# Editing a minibinder against PemK

The target was the growth inhibitor PemK from Rhodospirillales.

Target sequence: MPGFEVWDLLKVPFPYTNRPVRQHRPALVVRVVQSAGAPDLLWVLMVTSSSHRRWADDIDIDDFRAAGLPAPSMVRTAKIATIEAADAQRIGTLPAEHREAVMQVVAVLSSSLRDGCPPGQ

Starting minibinder: DYIEIFAEIKNRQFIFYAKENSDLAAKLVSAIKKSSNAKLLGVKYKDKTYKNAEDVLKAFKELNDDQ

A model of the two together, with the target as the first chain:
């Protein structure tokens, strides 16, 4: 049984790539939602390679190897997805020095979207 | 497939990706509309873009009722 926690870094299948071929992408868990009678859902921020064009609110992951990532990466705080926990595999954990910056984004979302962000069954 | 929900929240732009056939997308759109700190910028699904609240909620109802 997968037991995911906030700050886990995952590989997730993410069909946003506009291709029929499945691709696994790194993502950061920021919320775990458990519901009776429904699959457990993870709220994640997408993680991308530092070789891609930087967006304004991206957060660098300085020690990517300690995080379990194979290459320099950024948390793309502007891209938020819901992922079924059964589809995910844990690859690491976000280093503590980056968590405050991520929590500031999470706080913007939770304080502004109180009725929608934590969907329950 | 995913529904893409574009929003501006406290002067930051966000894209939410929610799977079709869940009530999550409708709950997110409703929460964005109710919030004084958020603006719904649009919803994209199957290459269609919706920019007003009535069309967005209607589209989500049709997705949820597509059985």
């Amino acid at each position: 049984m997968p037991g995911f926690e906030v700050w886990d870094l995952l590989k997730v299948p993410f069909p946003y790539t506009n291709r029929p071929v499945r691709q696994h992408r790194p993502a950061l868990v920021v919320r775990v939602v458990q519901s009776a009678g429904a699959p457990d859902l993870l709220w994640v921020l997408m993680v991308t390679s530092s070789s891609h064009r930087r967006w304004a609110d991206d957060i660098d992951i300085d020690d990517f190897r300690a995080a379990g990532l194979p290459a320099p990466s950024m948390v793309r705080t502007a891209k938020i997805a819901t992922i079924e926990a059964a589809d995910a595999q844990r690859i690491g954990t976000l280093p503590a020095e980056h968590r405050e910056a991520v929590m500031q984004v999470v706080a913007v979302l939770s304080s502004s979207l109180r009725d929608g962000c934590p969907p329950g069954q | 497939d995913y529904i893409e929900i574009f929003a501006e929240i406290k002067n930051r732009q966000f894209i939410f990706y929610a799977k079709e056939n869940s009530d999550l997308a409708a709950k997110l759109v409703s929460a964005i509309k109710k919030s004084s700190n958020a603006k719904l910028l649009g919803v994209k699904y199957k290459d269609k873009t919706y920019k007003n609240a009535e069309d967005v909620l209607k589209a989500f109802k049709e997705l949820n009722d597509d059985q």

Nothing was measured in the laboratory: all structures and effects on binding are computed predictions.

## Design 1

The starting binder, the initial baseline, received p.Phe16Arg, p.Tyr17Arg and p.Lys27Ile. Phe16, on its second strand, had nestled against target Trp43, Ile80, Leu109 and Leu113. Tyr17 had contacted target Phe14, Lys79 and Ala81 while forming backbone hydrogen bonds with Ile80 and Thr82. Lys27 had only grazed target Gly116 and Gly120.

These edits were predicted to weaken binding greatly, and no reliable bound arrangement emerged. Placing charged side chains against a largely nonpolar surface was the likely cost.

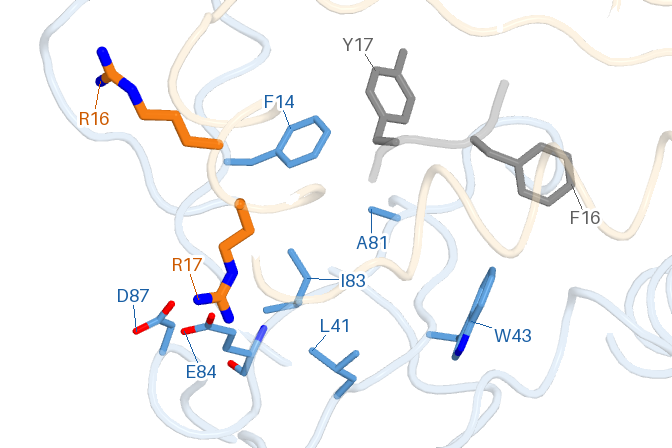
p.Tyr17Arg and p.Phe16Arg overlaid on the baseline pose near target Phe14, Trp43 and Ala81, with old side chains gray, new ones orange and target residues blue. In every panel, a dashed line is a polar contact in that particular model; the text goes by what most predictions agree on, which may be fewer bonds.

## Design 2

This design paired p.Glu4Trp with p.Phe16Gly. Glu4, on the first strand, had no lasting target contact, whereas Phe16 had occupied the hydrophobic patch around target Ile80.

Predicted binding weakened sharply. The binder shifted, with Trp4 lying against target Pro15, Tyr16 and Thr17 and Gly16 merely brushing Thr82. Binder Arg12 gained a salt bridge to target Asp57, but Lys10 lost its hydrogen bond to target Ser111. The new contacts probably could not replace an anchoring ring.

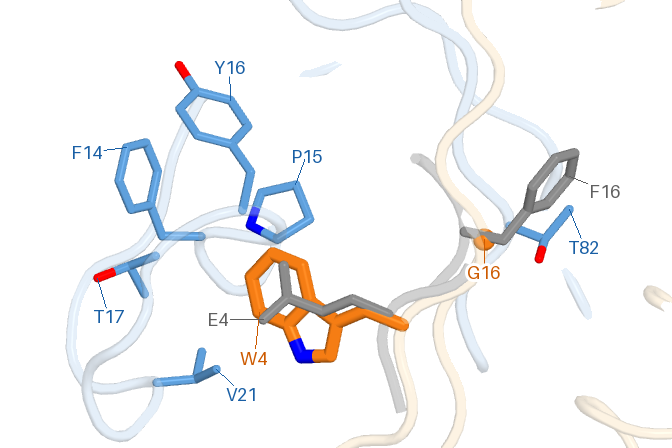
p.Phe16Gly and p.Glu4Trp, with the old binder overlaid on the new pose, near target Pro15, Tyr16, Thr17 and Thr82.

## Design 3

The edits p.Gln13Trp, p.Phe16Leu and p.Lys19Leu all fell on the second strand. On either side of the well-seated Phe16, Gln13 had skimmed target Ala78, and Lys19 target Thr82 and Glu84.

Together they were predicted to weaken binding. Trp13 reached target Trp55 and Leu19 stayed peripheral, while Leu16 kept only a faint contact with target Ile80. Leucine preserved the nonpolar character but apparently lacked the reach and broad face of phenylalanine.

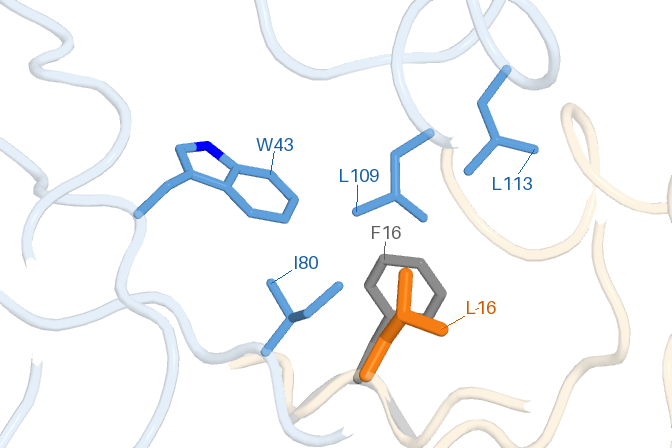
p.Phe16Leu beside target Trp43, Ile80, Leu109 and Leu113.

## Design 4

In the binder's first helix, p.Ala31Gly and p.Ile32Gln replaced an alanine that rested on target Leu113 and an isoleucine that lightly touched it.

The model predicted weaker binding. Neither new residue held a contact. Binder Ile9 also left target Leu113, and Ser35 lost its hydrogen bond to the backbone of target Ser112. Removing nonpolar cover from Leu113 may have loosened this edge, and glycine may also have destabilized the helix.

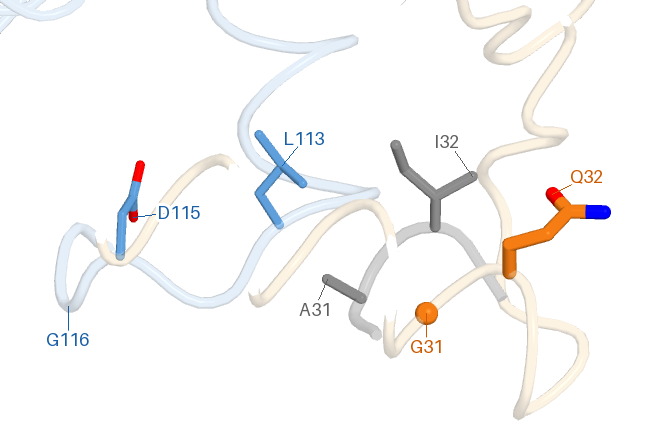
p.Ala31Gly and p.Ile32Gln near target Leu113, Asp115 and Gly116.

## Design 5

Here p.Glu4Tyr, p.Ala31Trp and p.Lys34Asn were combined. Glu4 had been free of the target, Ala31 had sat against target Leu113, and Lys34 had brushed target Asp115.

The combination was predicted to weaken binding. Tyr4 met target Thr17, Trp31 spread across target Leu113, Pro118 and Pro119, and Asn34 made no stable contact. However, binder Phe16 lost target Leu109, and the Ser35 hydrogen bond disappeared. The rigid indole may have gained its contacts by disturbing the neighboring fit.

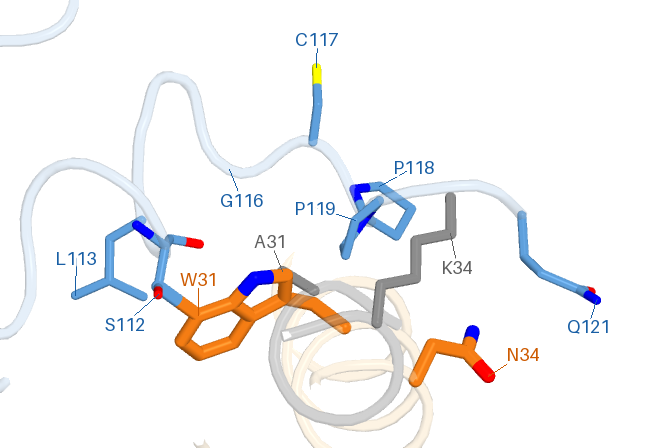
p.Ala31Trp and p.Lys34Asn near target Leu113, Pro118 and Pro119.

## Design 6

This design carried p.Arg12Val, p.Phe16Ser and p.Tyr17His. Arg12 had been in marginal contact with target Asp57 and Val105, while Phe16 and Tyr17 had engaged the target strand around Ile80 and Ala81.

A large weakening of binding was predicted, and the binder could not be placed with confidence. Serine and histidine offered less nonpolar surface than the original rings, probably too little to secure the strand.

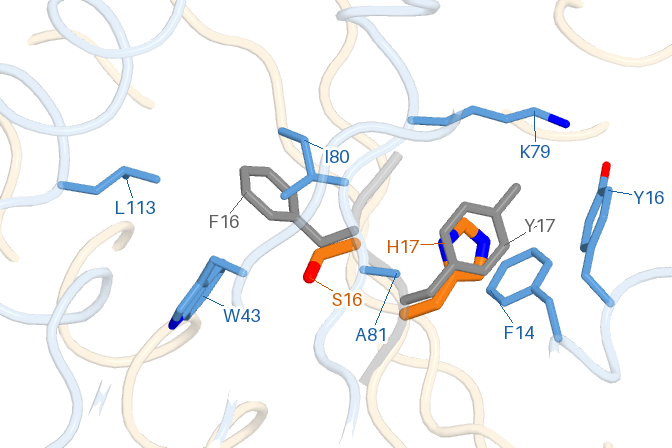
p.Tyr17His and p.Phe16Ser overlaid on the baseline pose near target Phe14, Trp43, Ile80 and Ala81.

## Design 7

The edits p.Ile9Tyr and p.Ile32Tyr replaced isoleucines facing target Leu113. Ile9, on the first strand, had pressed against it, and Ile32 had only grazed it.

Binding was predicted to weaken. Tyr9 lay along target Val108, Ser111, Ser112 and Asp115, hydrogen-bonding to the aspartate, and Tyr32 hydrogen-bonded to target Ser112. Meanwhile, binder Lys10 lost target Val108 and Ser111, and binder Phe14 lost target Ala78. Exposed hydrogen bonds compete with water and may not have repaid the disrupted packing.

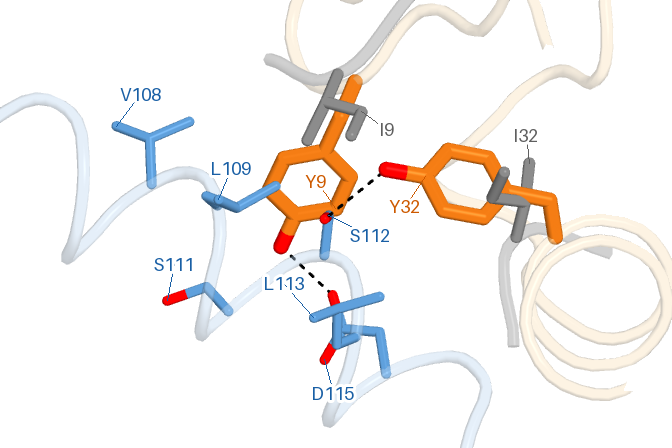
p.Ile9Tyr and p.Ile32Tyr near target Val108, Ser112, Leu113 and Asp115.

## Design 8

The first helix received p.Leu24Trp and p.Ala31Arg. Leu24 had contacted target Trp43 and Thr82, and Ala31 target Leu113.

Predicted binding was essentially unchanged, so the baseline stayed. Trp24 retained target Trp43, Arg31 skimmed target Leu113 and Arg114, and binder Leu28 lost Trp43. Position 31 could thus accept a large residue, perhaps because arginine, unlike tryptophan, can bend away toward solvent.

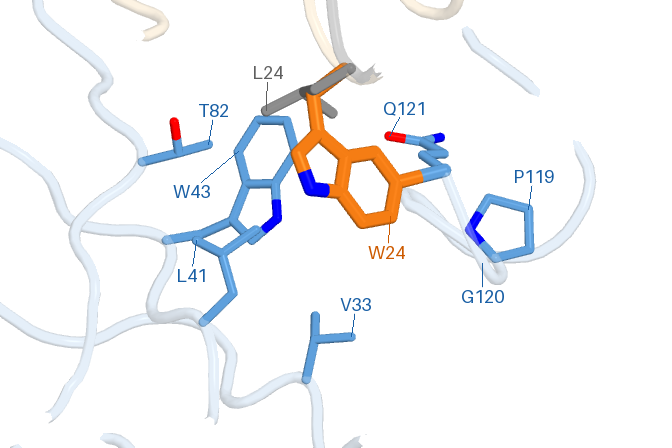
p.Leu24Trp near target Leu41, Trp43 and Thr82.

## Design 9

This design joined p.Phe16Lys to p.Lys19Gln. Phe16 had filled the patch between target Trp43 and Leu109, while Lys19 had been at the fringe, by target Thr82 and Glu84.

The pair was predicted to weaken binding severely, leaving no dependable model of the complex. Lys16 was the likelier cause, since that patch offered no acidic partner for a buried charge.

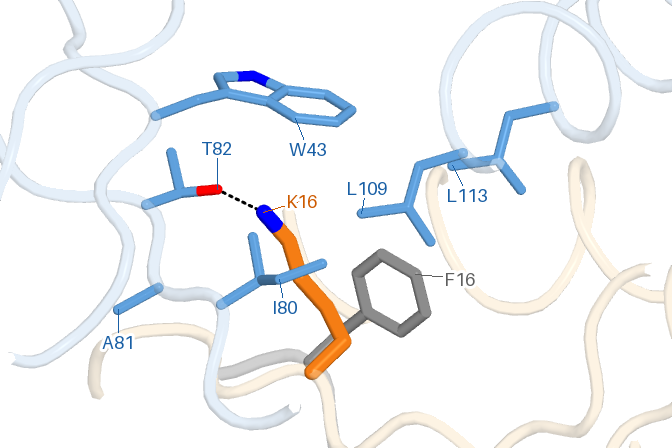
p.Phe16Lys beside target Trp43, Ile80, Leu109 and Leu113.

## Design 10

The edits were p.Glu4Arg and p.Lys34Ala. Glu4 had no persistent partner, and Lys34 had only a glancing contact with target Asp115.

They left predicted binding about the same and were not kept. Neither new residue engaged the target, suggesting that these charges contributed little to the interface.

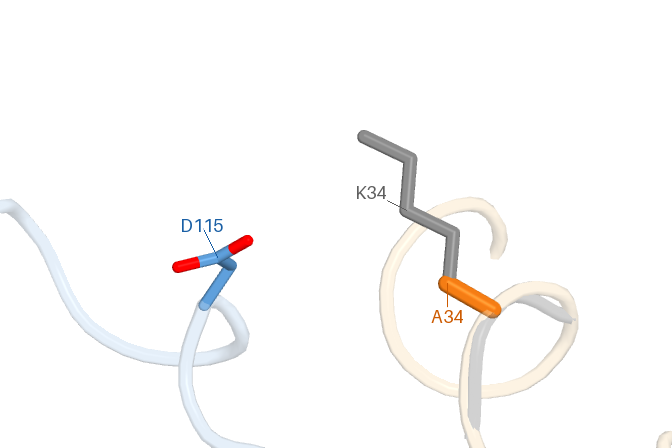
p.Lys34Ala near target Asp115.

## Design 11

Next came p.Ile15Leu and p.Leu28Thr. Ile15 had formed backbone hydrogen bonds with target Ala78 and Ile80, and Leu28, on the first helix, had leaned on target Trp43.

This design was predicted to weaken binding. Leu15 kept the backbone bonds and added contacts with target Trp55 and Lys79, but Thr28 made none, and binder Leu24 lost target Trp43. Leucine favors strands less than isoleucine does, and threonine favors helices less than leucine does, so either edit could have strained the binder.

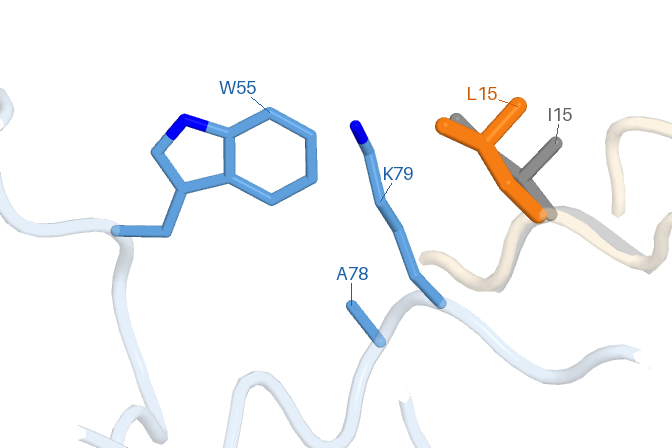
p.Ile15Leu near target Trp55, Ala78 and Lys79.

## Design 12

This design combined p.Gln13Lys and p.Thr49Val. Gln13 had skimmed target Ala78, while Thr49, on the fourth strand, had no regular target contact.

No appreciable change in binding was predicted, and the baseline stood. Lys13 remained marginal and Val49 remained unengaged, although binder Ala31 gained target Gly116. Both edits probably lay too far out to matter.

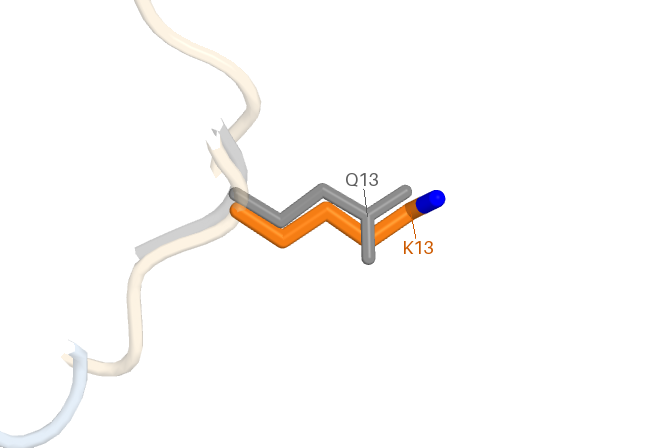
p.Gln13Lys, with no target residue close enough to be drawn.

## Design 13

The binder received p.Phe16Tyr and p.Ala38Ile. Target Leu113 had been part of the seat for Phe16 and had been lightly touched by Ala38, on the third strand.

Predicted binding weakened substantially. Tyr16 retained only target Ile80, and Ile38 met target Ser112. Binder Ile9 lost target Leu113, and Lys10 lost target Val108 and Ser111. The added hydroxyl may have fitted poorly in the nonpolar patch, though the bulkier Ile38 could also have pushed the target helix away.

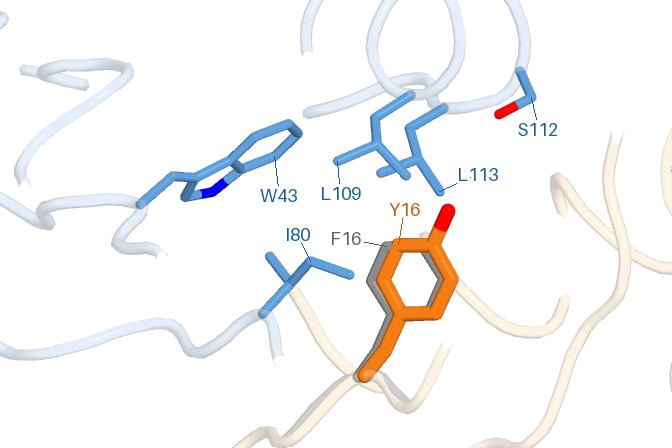
p.Phe16Tyr beside target Trp43, Ile80, Leu109 and Leu113.

## Design 14

Here the edits were p.Phe14Leu, p.Ile32Asp and p.Ala38Glu. Binder Phe14 had bridged target Ala78 and Ile80 to Val105 and Leu109 on the target's helix. Ile32 and Ala38 had bordered target Leu113.

They were predicted to weaken binding drastically, and no trustworthy pose was found. Losing the bridging ring and putting acids beside a hydrophobic residue were both plausible causes that this design could not separate.

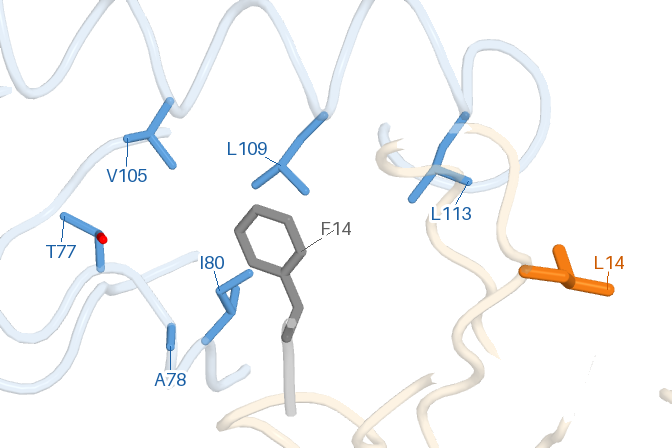
p.Phe14Leu overlaid on the baseline pose near target Ala78, Ile80, Val105 and Leu109.

## Design 15

This design introduced p.Lys44Arg on the third strand and p.Ala59Phe on the second helix. Neither original residue had a sustained target contact.

The pair was predicted to strengthen binding and became the new baseline. Neither replacement engaged the target, although binder Lys19 gained a salt bridge to target Asp87. An effect through the binder's own fold was possible, but the contacts did not establish a cause.

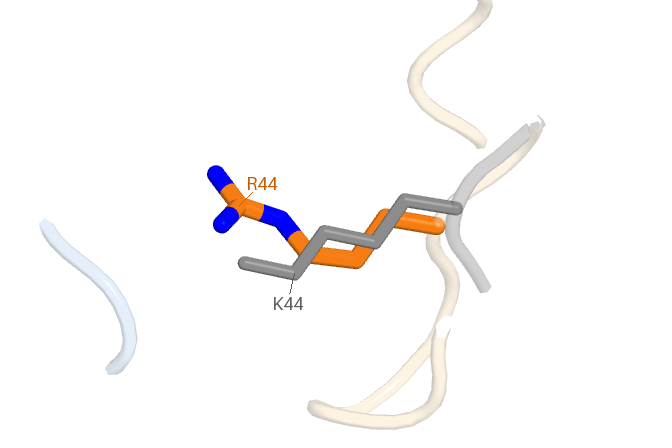
p.Lys44Arg, with no target residue close enough to be drawn.

## Design 16

To the new baseline were added p.Ile15Val and p.Ile32Phe. Ile15 had paired through its backbone with target Ala78 and Ile80, and Ile32 now rested against target Leu113.

The model predicted that these edits would weaken binding. Val15 preserved the pairing and touched target Lys79, while Phe32 covered target Ser112 and Leu113. Binder Ile9 moved from Leu113 to target Val108 and Ser112, and Ser35 lost its hydrogen bond. As with tyrosine earlier, a ring at position 32 may have crowded this edge.

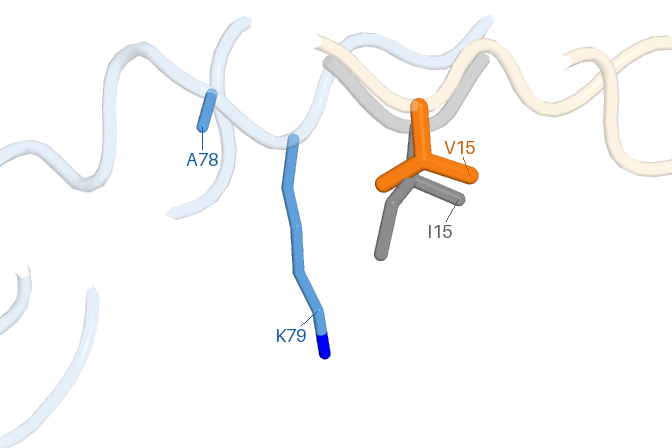
p.Ile15Val near target Ala78 and Lys79.

## Design 17

The baseline from design 15 received p.Asp1Glu, p.Tyr2Trp and p.Leu24Glu. Asp1 had no steady partner, Tyr2 had lain against target Pro15, and Leu24 now contacted target Leu41 and Thr82.

These edits were predicted to strengthen binding and were carried forward. Glu1 stayed unengaged, Trp2 kept target Pro15, and Glu24 kept target Leu41. Binder Leu28 lost target Trp43, and the Lys19 salt bridge disappeared. The backbone bond from binder Tyr17 to target Thr82 became uncertain, absent in this comparison but present in the finished model. A broader ring against the proline may have helped, but no edit was isolated and the contacts did not clearly explain the gain.

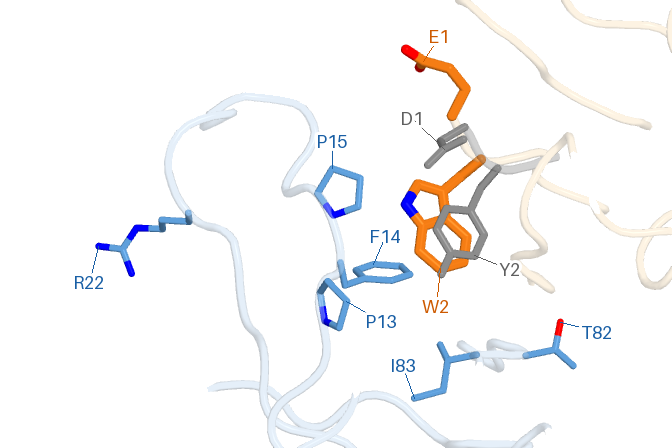
p.Tyr2Trp and p.Asp1Glu near target Pro13, Phe14 and Pro15.

## What the predictions favor against PemK

Design 17 was the best overall, with a confidently modelled interface and stronger predicted binding than the start. It carried p.Asp1Glu, p.Tyr2Trp, p.Leu24Glu, p.Lys44Arg and p.Ala59Phe.

Final minibinder: EWIEIFAEIKNRQFIFYAKENSDEAAKLVSAIKKSSNAKLLGVRYKDKTYKNAEDVLKFFKELNDDQ

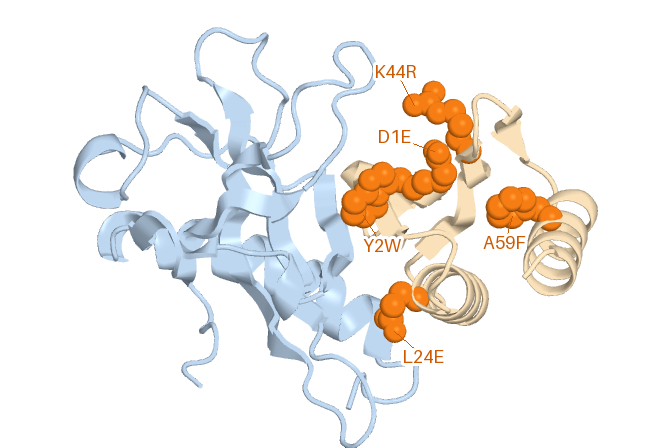
The final complex, with the target pale blue, the binder pale orange and side chains that differ from the start shown as orange spheres.

The predictions favored a binder strand pairing with target Ala78 to Thr82, with Ile15 and Tyr17 supplying backbone hydrogen bonds and Tyr17 covering target Phe14, Lys79 and Ala81. Phenylalanines at binder positions 14 and 16 filled the hydrophobic surface around target Ile80 and Leu109. The evidence was strongest for Phe16: every design replacing it, even with leucine or tyrosine, weakened predicted binding, although each included other edits.

Along the target helix, they favored compact nonpolar residues at binder positions 9 and 32 near target Leu113, with Lys10 and Ser35 hydrogen-bonding to target Ser111 and Ser112. Position 31 suited alanine and tolerated arginine. An aromatic residue at position 2 suited target Pro15, while position 24 accepted leucine, tryptophan or glutamate.

The predictions argued against shrinking or charging the central aromatic residues, and against adding rings around target Leu113. Extra peripheral contacts repeatedly failed to rescue a disturbed core, and both predicted gains came with that core's side chains left unchanged.